Single-residue changes in a minibinder against tRNA-specific adenosine deaminase

Target, tRNA-specific adenosine deaminase: MIDINNPKKKRLSWDETFMNLAVLISKRAACKFHEMGSVFVDKNHRIISMGYNGPTEGDYHCFEDGCAKVDGDPETKQLKRCRGAHAEMNGIINAQDPTRLRGATLYSSIFPCYDCMKSLNNAGIKEIVYLGKYERIRTGGEQKEEENESEELAKKRDIIIRKYEGKILVNNIN

Starting binder, 75 residues: NEDDEDLKAFQKALRKLAKVLEDGDVDEFDEAADDLLKAFRKLIDDDDRDLFESLQKIVRRLAAEVREEKRRRKQ

Predicted starting complex, target first:
């Protein structure tokens, strides 16, 4: 087991490993405004599943066909809800053995929304390590209320929430 | 310091694979993935085989997704 308090060996901590993998995975996301990646890890530090946000299978692709919320439906041009499935939900669905999610830790590049938090709770997630929260570039102020509700749910269910404060190795340019 | 050089190599490999994933460059994926796995192996002890296997599983899953997307676009 890696001892993150012993710097004699220049090893990646568990948090550094899995958060940077979550960020790496987020580079597959279909939405440039909300690049989201998730990695679910069991108590033995093995990866259970991963996910990134993107349109549901078979739907229009946001980079090729435009963003439903900003550019409108490709056929009707009406503004619609985001077509993207969230990274956390895709990670839950991608688990080959969902019973391994009980007691697991989620590493997420973006703090889970309320809907995802409900699903994470039902899957049995007990710890969430997040890098950041939604940046309000294109949506209104309702995200702050949703984040409060997500945090309240997690506290009610004794889900540990902690912010990753380490280095993001994927994005460093030297 | 050799350990600092190994960490820098891992950072470089991460940035390379991230760019390949952003660009959807199927032809470059295998090399970028191999570079990342080699760099990661230098950063871990032999006792951390489970951690290395975890990274391999992520890389294999990503490779399948990138290839499937390219196959879909050939239609």
């Amino acid at each position: 087991m890696i001892d993150i308090n012993n710097p004699k060996k220049k090893r990646l901590s568990w948090d550094e490993t899995f958060m940077n993998l979550a960020v790496l995975i987020s580079k597959r996301a279909a939405c440039k405004f909300h690049e989201m990646g998730s990695v679910f890890v069991d108590k033995n530090h093995r990866i259970i599943s991963m996910g990134y946000n993107g349109p549901t299978e078979g739907d229009y692709h946001c980079f090729e066909d435009g963003c439903a919320k900003v550019d409108g439906d490709p056929e009707t041009k009406q503004l619609k809800r985001c077509r993207g499935a969230h990274a956390e939900m895709n990670g839950i669905i991608n688990a080959q053995d969902p019973t391994r999610l009980r007691g697991a830790t989620l590493y997420s590049s973006i703090f889970p929304c309320y809907d995802c938090m409900k699903s994470l709770n039902n899957a049995g997630i007990k710890e969430i390590v997040y890098l950041g929260k939604y940046e309000r570039i294109r949506t209104g102020g309702e995200q702050k209320e949703e984040e409060n509700e997500s945090e309240e749910l997690a506290k009610k269910r004794d889900i540990i929430i902690r912010k990753y404060e380490g280095k993001i190795l994927v994005n460093n340019i030297n | 310091n050799e350990d600092d050089e190994d960490l820098k190599a891992f950072q470089k490999a991460l940035r390379k694979l991230a760019k390949v994933l952003e660009d959807g460059d199927v032809d470059e994926f295998d090399e970028a993935a191999d570079d990342l796995l080699k760099a990661f192996r230098k950063l871990i002890d032999d006792d951390d085989r489970d951690l290395f296997e975890s990274l391999q599983k992520i890389v294999r899953r990503l490779a399948a997704e990138v290839r499937e997307e390219k196959r879909r676009r050939k239609q």

All structures and effects on binding described here are computer predictions, not measurements.

Round 1. Applied to the starting binder, E22→K is predicted to favor binding. The starting design has no reliable modelled placement on the target, so there are no earlier contacts to compare. With the change, the binder settles into position, and K22, in helix 1, grazes target K27, E35 and I173. Reversing the charge may remove a repulsion from target E35, although such light contacts explain little by themselves. The K22 design becomes the reference, the best design so far, on which the next change is made.

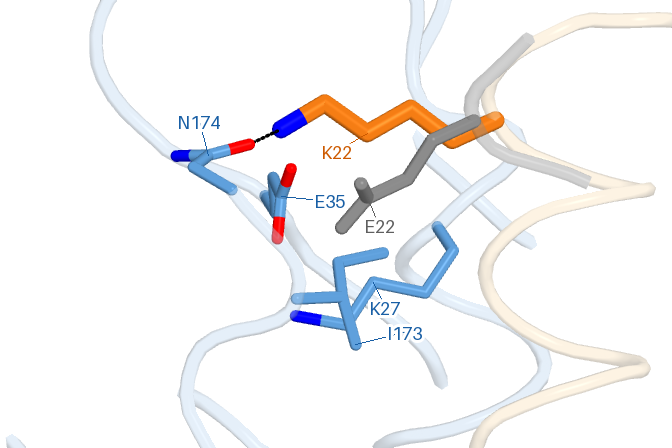
E22→K beside target K27, E35, I173 and N174, with the old side chain in gray, the new one in orange and target residues in blue. In every panel, a dashed line is a polar contact in that particular model; the text goes by what most predictions agree on, which may be fewer bonds.

Round 2. The D3→T variant's predicted binding roughly parallels that of the reference. Binder D3, in the loop ahead of helix 1, forms a salt bridge with target R11. The uncharged threonine gives that up and rests against target K10 instead. Either the salt bridge is worth little, as is common near an exposed chain end, or the new contact makes up for it. The reference keeps D3.

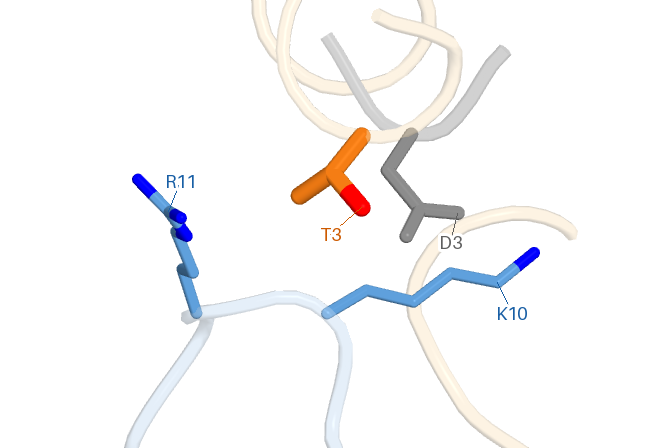
D3→T with target K10 and R11.

Round 3. The S54→W variant is expected to bind the target less tightly than the reference. Binder S54, in helix 3, lies against target I47 and hydrogen-bonds to its backbone. Tryptophan touches target R46 and I47 but does not make that bond. Elsewhere, binder F40, D50 and L55 lose their packing with target T17, R46 and L21, respectively, while binder D48 gains a salt bridge with target R11. The large ring probably pushes the surfaces apart where serine lets them sit close. S54 stays.

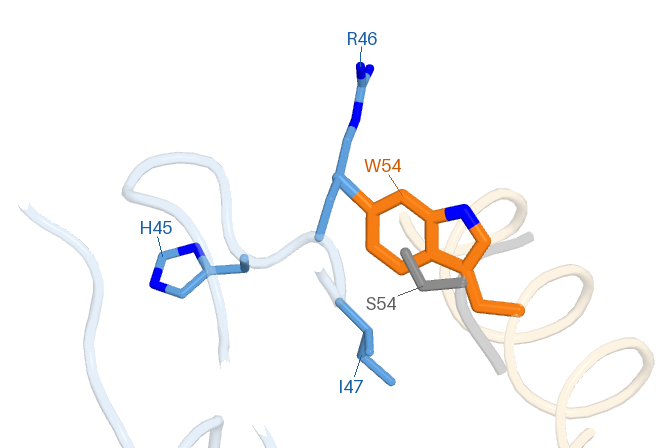
S54→W with target H45, R46 and I47.

Round 4. Applied to the reference, K42→L is about neutral for predicted binding. Binder K42, in helix 2, hydrogen-bonds to target R11 through its backbone, whereas leucine holds no consistent contact with the target. Meanwhile, binder D3 comes to lie against target K10, and binder D48 forms a salt bridge with target R11. This basic target loop seems able to trade partners at little cost. The change is not carried forward.

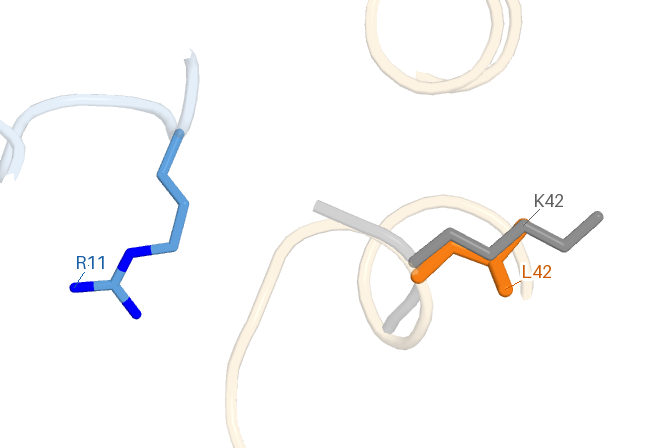
K42→L with target R11.

Round 5. In the prediction, the L55→P variant falls far short of the reference in binding. Binder L55 sits within helix 3 and packs against target L21, one hydrophobic side chain meeting another. With proline, the binder can no longer be placed on the target with confidence. Proline lacks the backbone NH that a helix needs, so the change likely distorts helix 3 as well as removing the leucine contact, and the two effects cannot be separated here. L55 stays.

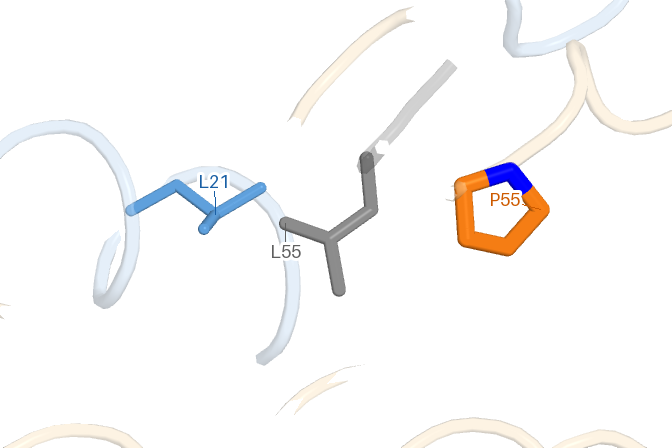
L55→P with target L21.

Round 6. The E69→R variant is predicted to bind less tightly than the reference. Binder E69, late in helix 3, forms a salt bridge with target R28. The arginine variant has no dependable bound arrangement, so its contacts cannot be read. The likely cause is electrostatic, since an attractive pair is replaced by two positive charges facing each other. The reference keeps E69.

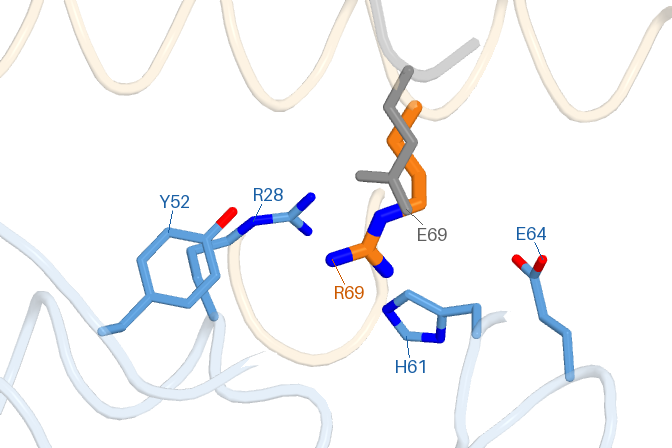
E69→R with target R28, Y52, H61 and E64.

Round 7. Applied to the reference, L14→Q strongly disfavors modelled binding. Binder L14, in helix 1, fits against a hydrophobic cluster made of target L24, L169 and V170. With glutamine, the position of the whole binder becomes uncertain. Glutamine can reach about as far as leucine, but it has a different shape and a polar amide tip, and it probably cannot reproduce the close nonpolar fit. L14 stays.

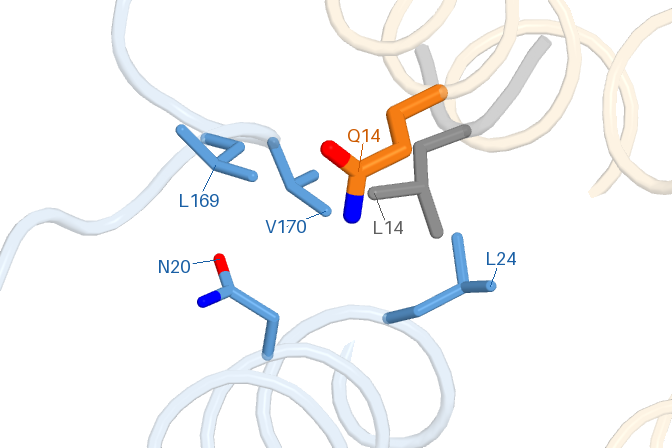
L14→Q with target N20, L24, L169 and V170.

Round 8. The D3→G variant underperforms the reference in predicted binding. The salt bridge from binder D3 to target R11 disappears, and glycine only brushes target K10. Losing the salt bridge is not a sufficient explanation, because threonine loses it in round 2 with little effect. Glycine, however, has no side chain to offer a substitute contact, and it may also make the loop more mobile. D3 is kept.

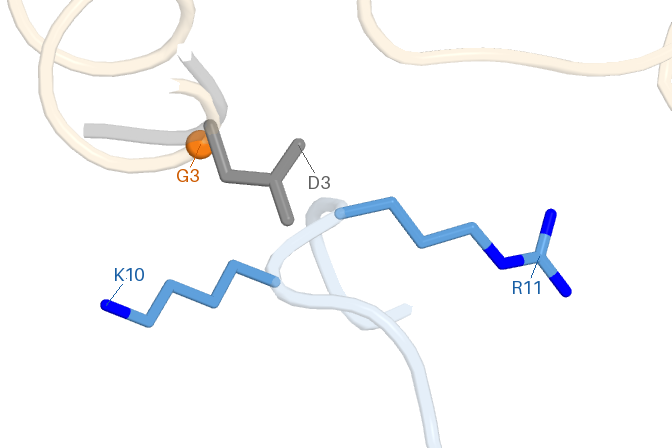
D3→G with target K10 and R11.

Round 9. The D23→H variant is expected to bind much more tightly than the reference. Binder D23, at the end of helix 1, has no lasting contact with the target. Histidine hydrogen-bonds to the backbone of target N174, the last residue of the target sequence shown. Binder L55 also gains packing against target I47, while binder L21 loses a backbone hydrogen bond to target R28 and binder R61 leaves target M50. The new bond plausibly secures this end of helix 1 to the target's tail, and removing a negative charge near the chain terminus may help too. The design with K22 and H23 becomes the reference.

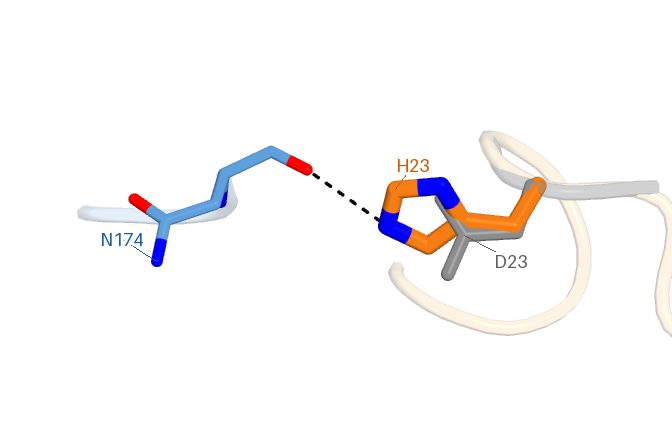
D23→H with target N174.

Round 10. Applied to the new reference, E65→D is predicted to disfavor binding. Binder E65, in helix 3, only skims target Y52, whereas the shorter aspartate hydrogen-bonds to it. Other contacts appear as well: binder L21 regains its backbone bond to target R28, and binder D45 and R61 pack against target K8 and M50, respectively. However, binder L51 and L55 both lose contact with target I47. That hydrophobic packing may be worth more than everything gained, and aspartate is also less suited to a helix than glutamate. E65 stays.

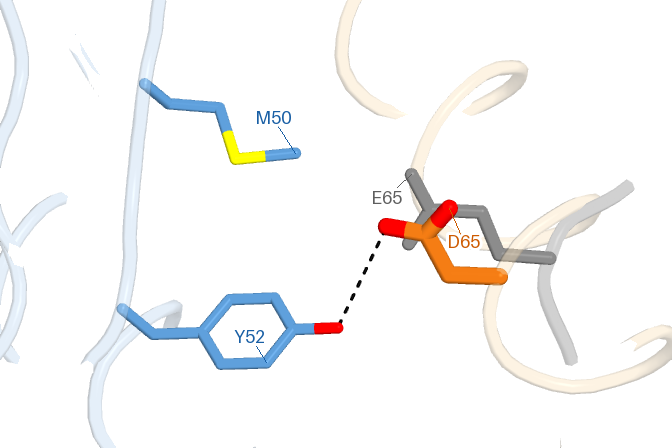
E65→D with target M50 and Y52.

Round 11. The L14→I variant's computed binding falls far below that of the reference. Binder L14 touches target L24, L169 and V170. Isoleucine keeps L24 and V170 and adds target N20, but it loses L169, and binder Q11 loses its hydrogen bond to the backbone of that same target residue. The two side chains match in size and are both hydrophobic, so shape is the likely difference. Isoleucine branches closer to the backbone and appears to fit the cluster less well. L14 is retained.

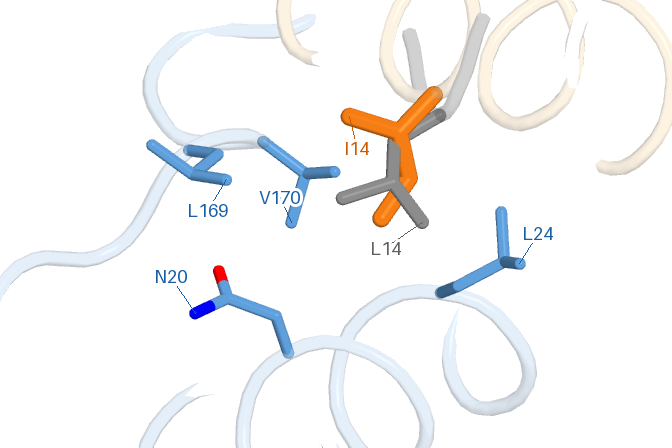
L14→I with target N20, L24, L169 and V170.

Round 12. The H23→Q variant is predicted to bind less tightly than the reference. The hydrogen bond from binder H23 to the backbone of target N174 is lost, and glutamine finds no stable contact in its place. Glutamine is uncharged and capable of hydrogen bonding, so the gain in round 9 seems to involve more than removing aspartate's charge. The more rigid histidine ring may hold its bonding group in the position needed. H23 stays.

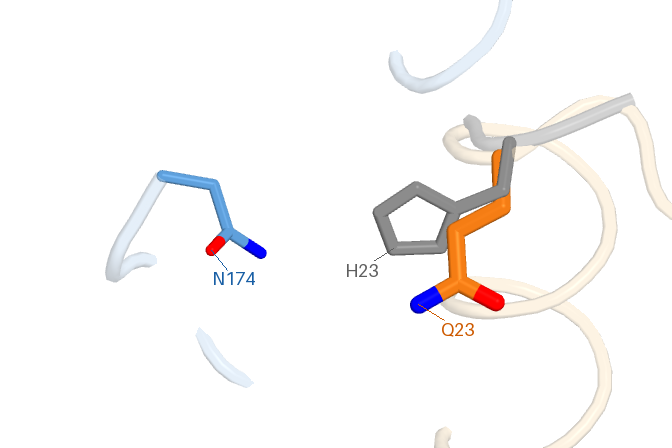
H23→Q with target N174.

Round 13. Applied to the reference, K19→R leaves predicted binding about the same. Binder K19, in helix 1, makes only a glancing contact with target I173. Arginine keeps the positive charge and lightly touches both I173 and N174 of the target. Neither side chain engages firmly, which suggests a position on the rim of the interface. The reference keeps K19.

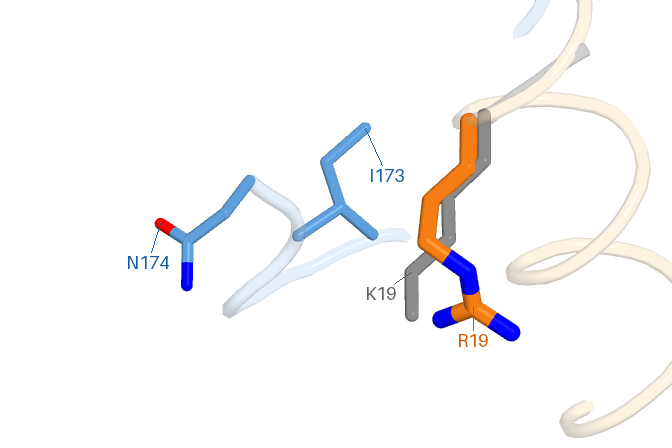
K19→R with target I173 and N174.

Round 14. The S54→T variant greatly underperforms the reference in modelled binding. In this reference, binder S54 packs against target R46 and I47 and hydrogen-bonds to the I47 backbone. Threonine keeps only the packing on I47, even though it also carries a hydroxyl. Further away, binder D6 loses its salt bridge and binder K42 its backbone hydrogen bond, both with target R11, and binder A18 leaves target I173. Like tryptophan, threonine adds bulk and fails to make the I47 bond, which points to a tight site. The contacts do not explain why a single methyl group costs so much. S54 stays.

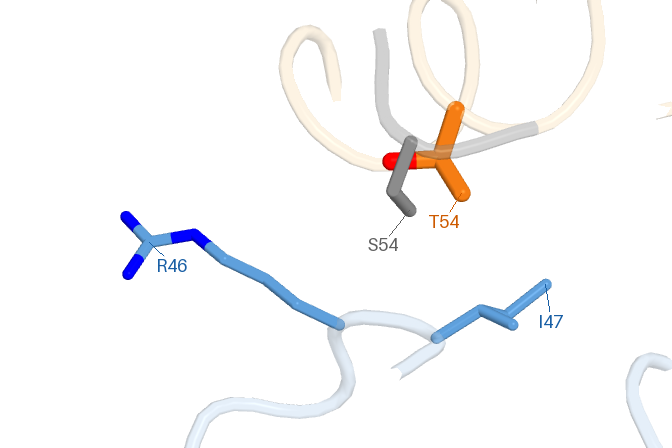
S54→T with target R46 and I47.

Round 15. The L14→V variant is expected to bind far less tightly than the reference. Of the three target residues that binder L14 touches, the shorter valine reaches only V170. Binder Q11 again loses its bond to the backbone of target L169, and binder L51 and L55 lose target I47. New packing of binder I58 on target L21 and of binder R61 on target M50 does not compensate. Taken with glutamine and isoleucine, this suggests that the site needs leucine's length, branching and hydrophobicity together. L14 is kept.

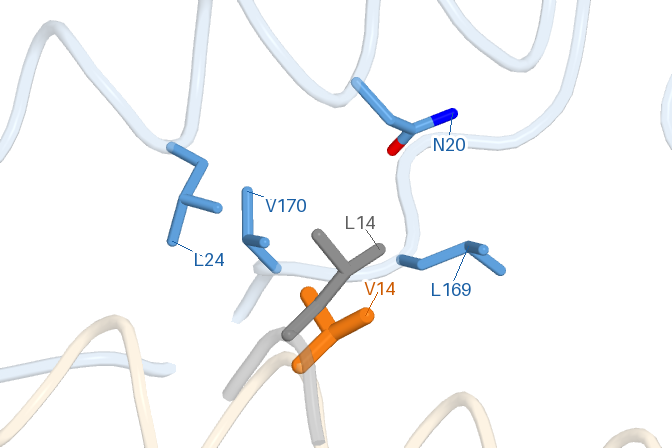
L14→V with target N20, L24, L169 and V170.

Round 16. Applied to the reference, R15→Q is predicted to be roughly binding-neutral. Binder R15, in helix 1, hydrogen-bonds to target N171 and lies against target I173. Glutamine packs against N171 and bonds to its backbone. Target I173 also loses binder A18 as a packing partner but gains binder K22. A polar link to N171 survives, so the positive charge appears dispensable. R15 remains in the reference.

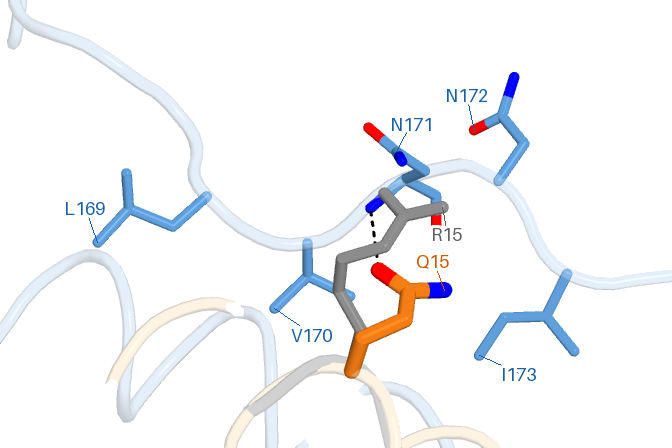
R15→Q with target L169, V170, N171, N172 and I173.

Round 17. The L51→I variant's predicted binding is on a par with that of the reference. Binder L51, early in helix 3, nestles against target W14, F18 and I47. Isoleucine keeps W14 and exchanges the other two for target H45, while binder K42 and L43 lose their contacts with target R11. The swap that is so costly at binder position 14 is tolerated here, perhaps because this patch accepts more than one hydrophobic shape. L51 stays.

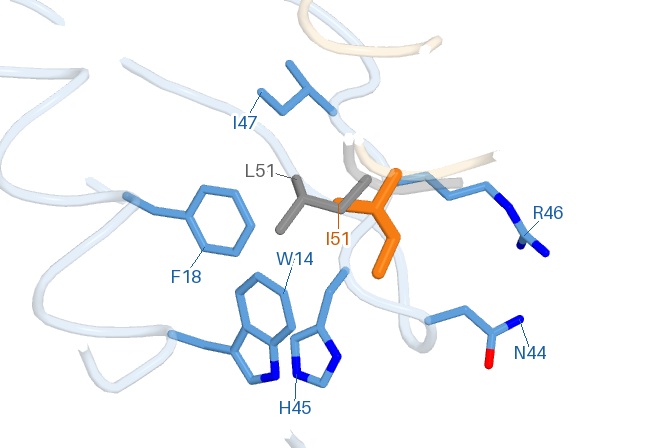
L51→I with target W14, F18, N44, H45, R46 and I47.

The best design overall is the reference from round 9, which carries E22→K and D23→H. It has a confidently modelled interface and is predicted to bind far better than the starting binder.

Final binder: NEDDEDLKAFQKALRKLAKVLKHGDVDEFDEAADDLLKAFRKLIDDDDRDLFESLQKIVRRLAAEVREEKRRRKQ

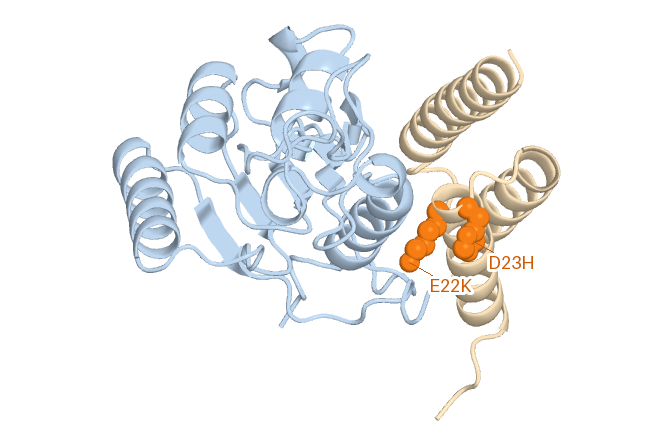
The whole final complex, with the target in pale blue, the binder in pale orange and the side chains that differ from the start as orange spheres.

Against this target, the predictions favor a hydrophobic core supplied mainly by binder helices 1 and 3. Binder position 14 calls for leucine against target L24, L169 and V170. Binder L55 covers target L21 and I47, and position 51 takes either leucine or isoleucine against target W14. Between them, position 54 favors serine, which is small enough to approach target I47 and bond to its backbone. Binder F10, L17, L21, F40, I58 and L62 extend the nonpolar surface in the model, though none is varied here.

Around that core, the predictions favor specific polar partners. Histidine at binder position 23 bonds to the backbone of target N174. Lysine at 22 forms, in the final model, a salt bridge with target E35 and a hydrogen bond to the backbone of target I173. Glutamate at 69 complements target R28, and either arginine or glutamine at 15 can bond to target N171. Binder positions 19 and 42 tolerate the changes tried, and position 3 accepts threonine.

The predictions disfavor polar or β-branched replacements for binder L14, extra bulk at 54, proline at 55, glycine at 3 and a positive charge facing target R28. They also argue against gaining a peripheral hydrogen bond, as aspartate at 65 does, at the expense of packing on target I47.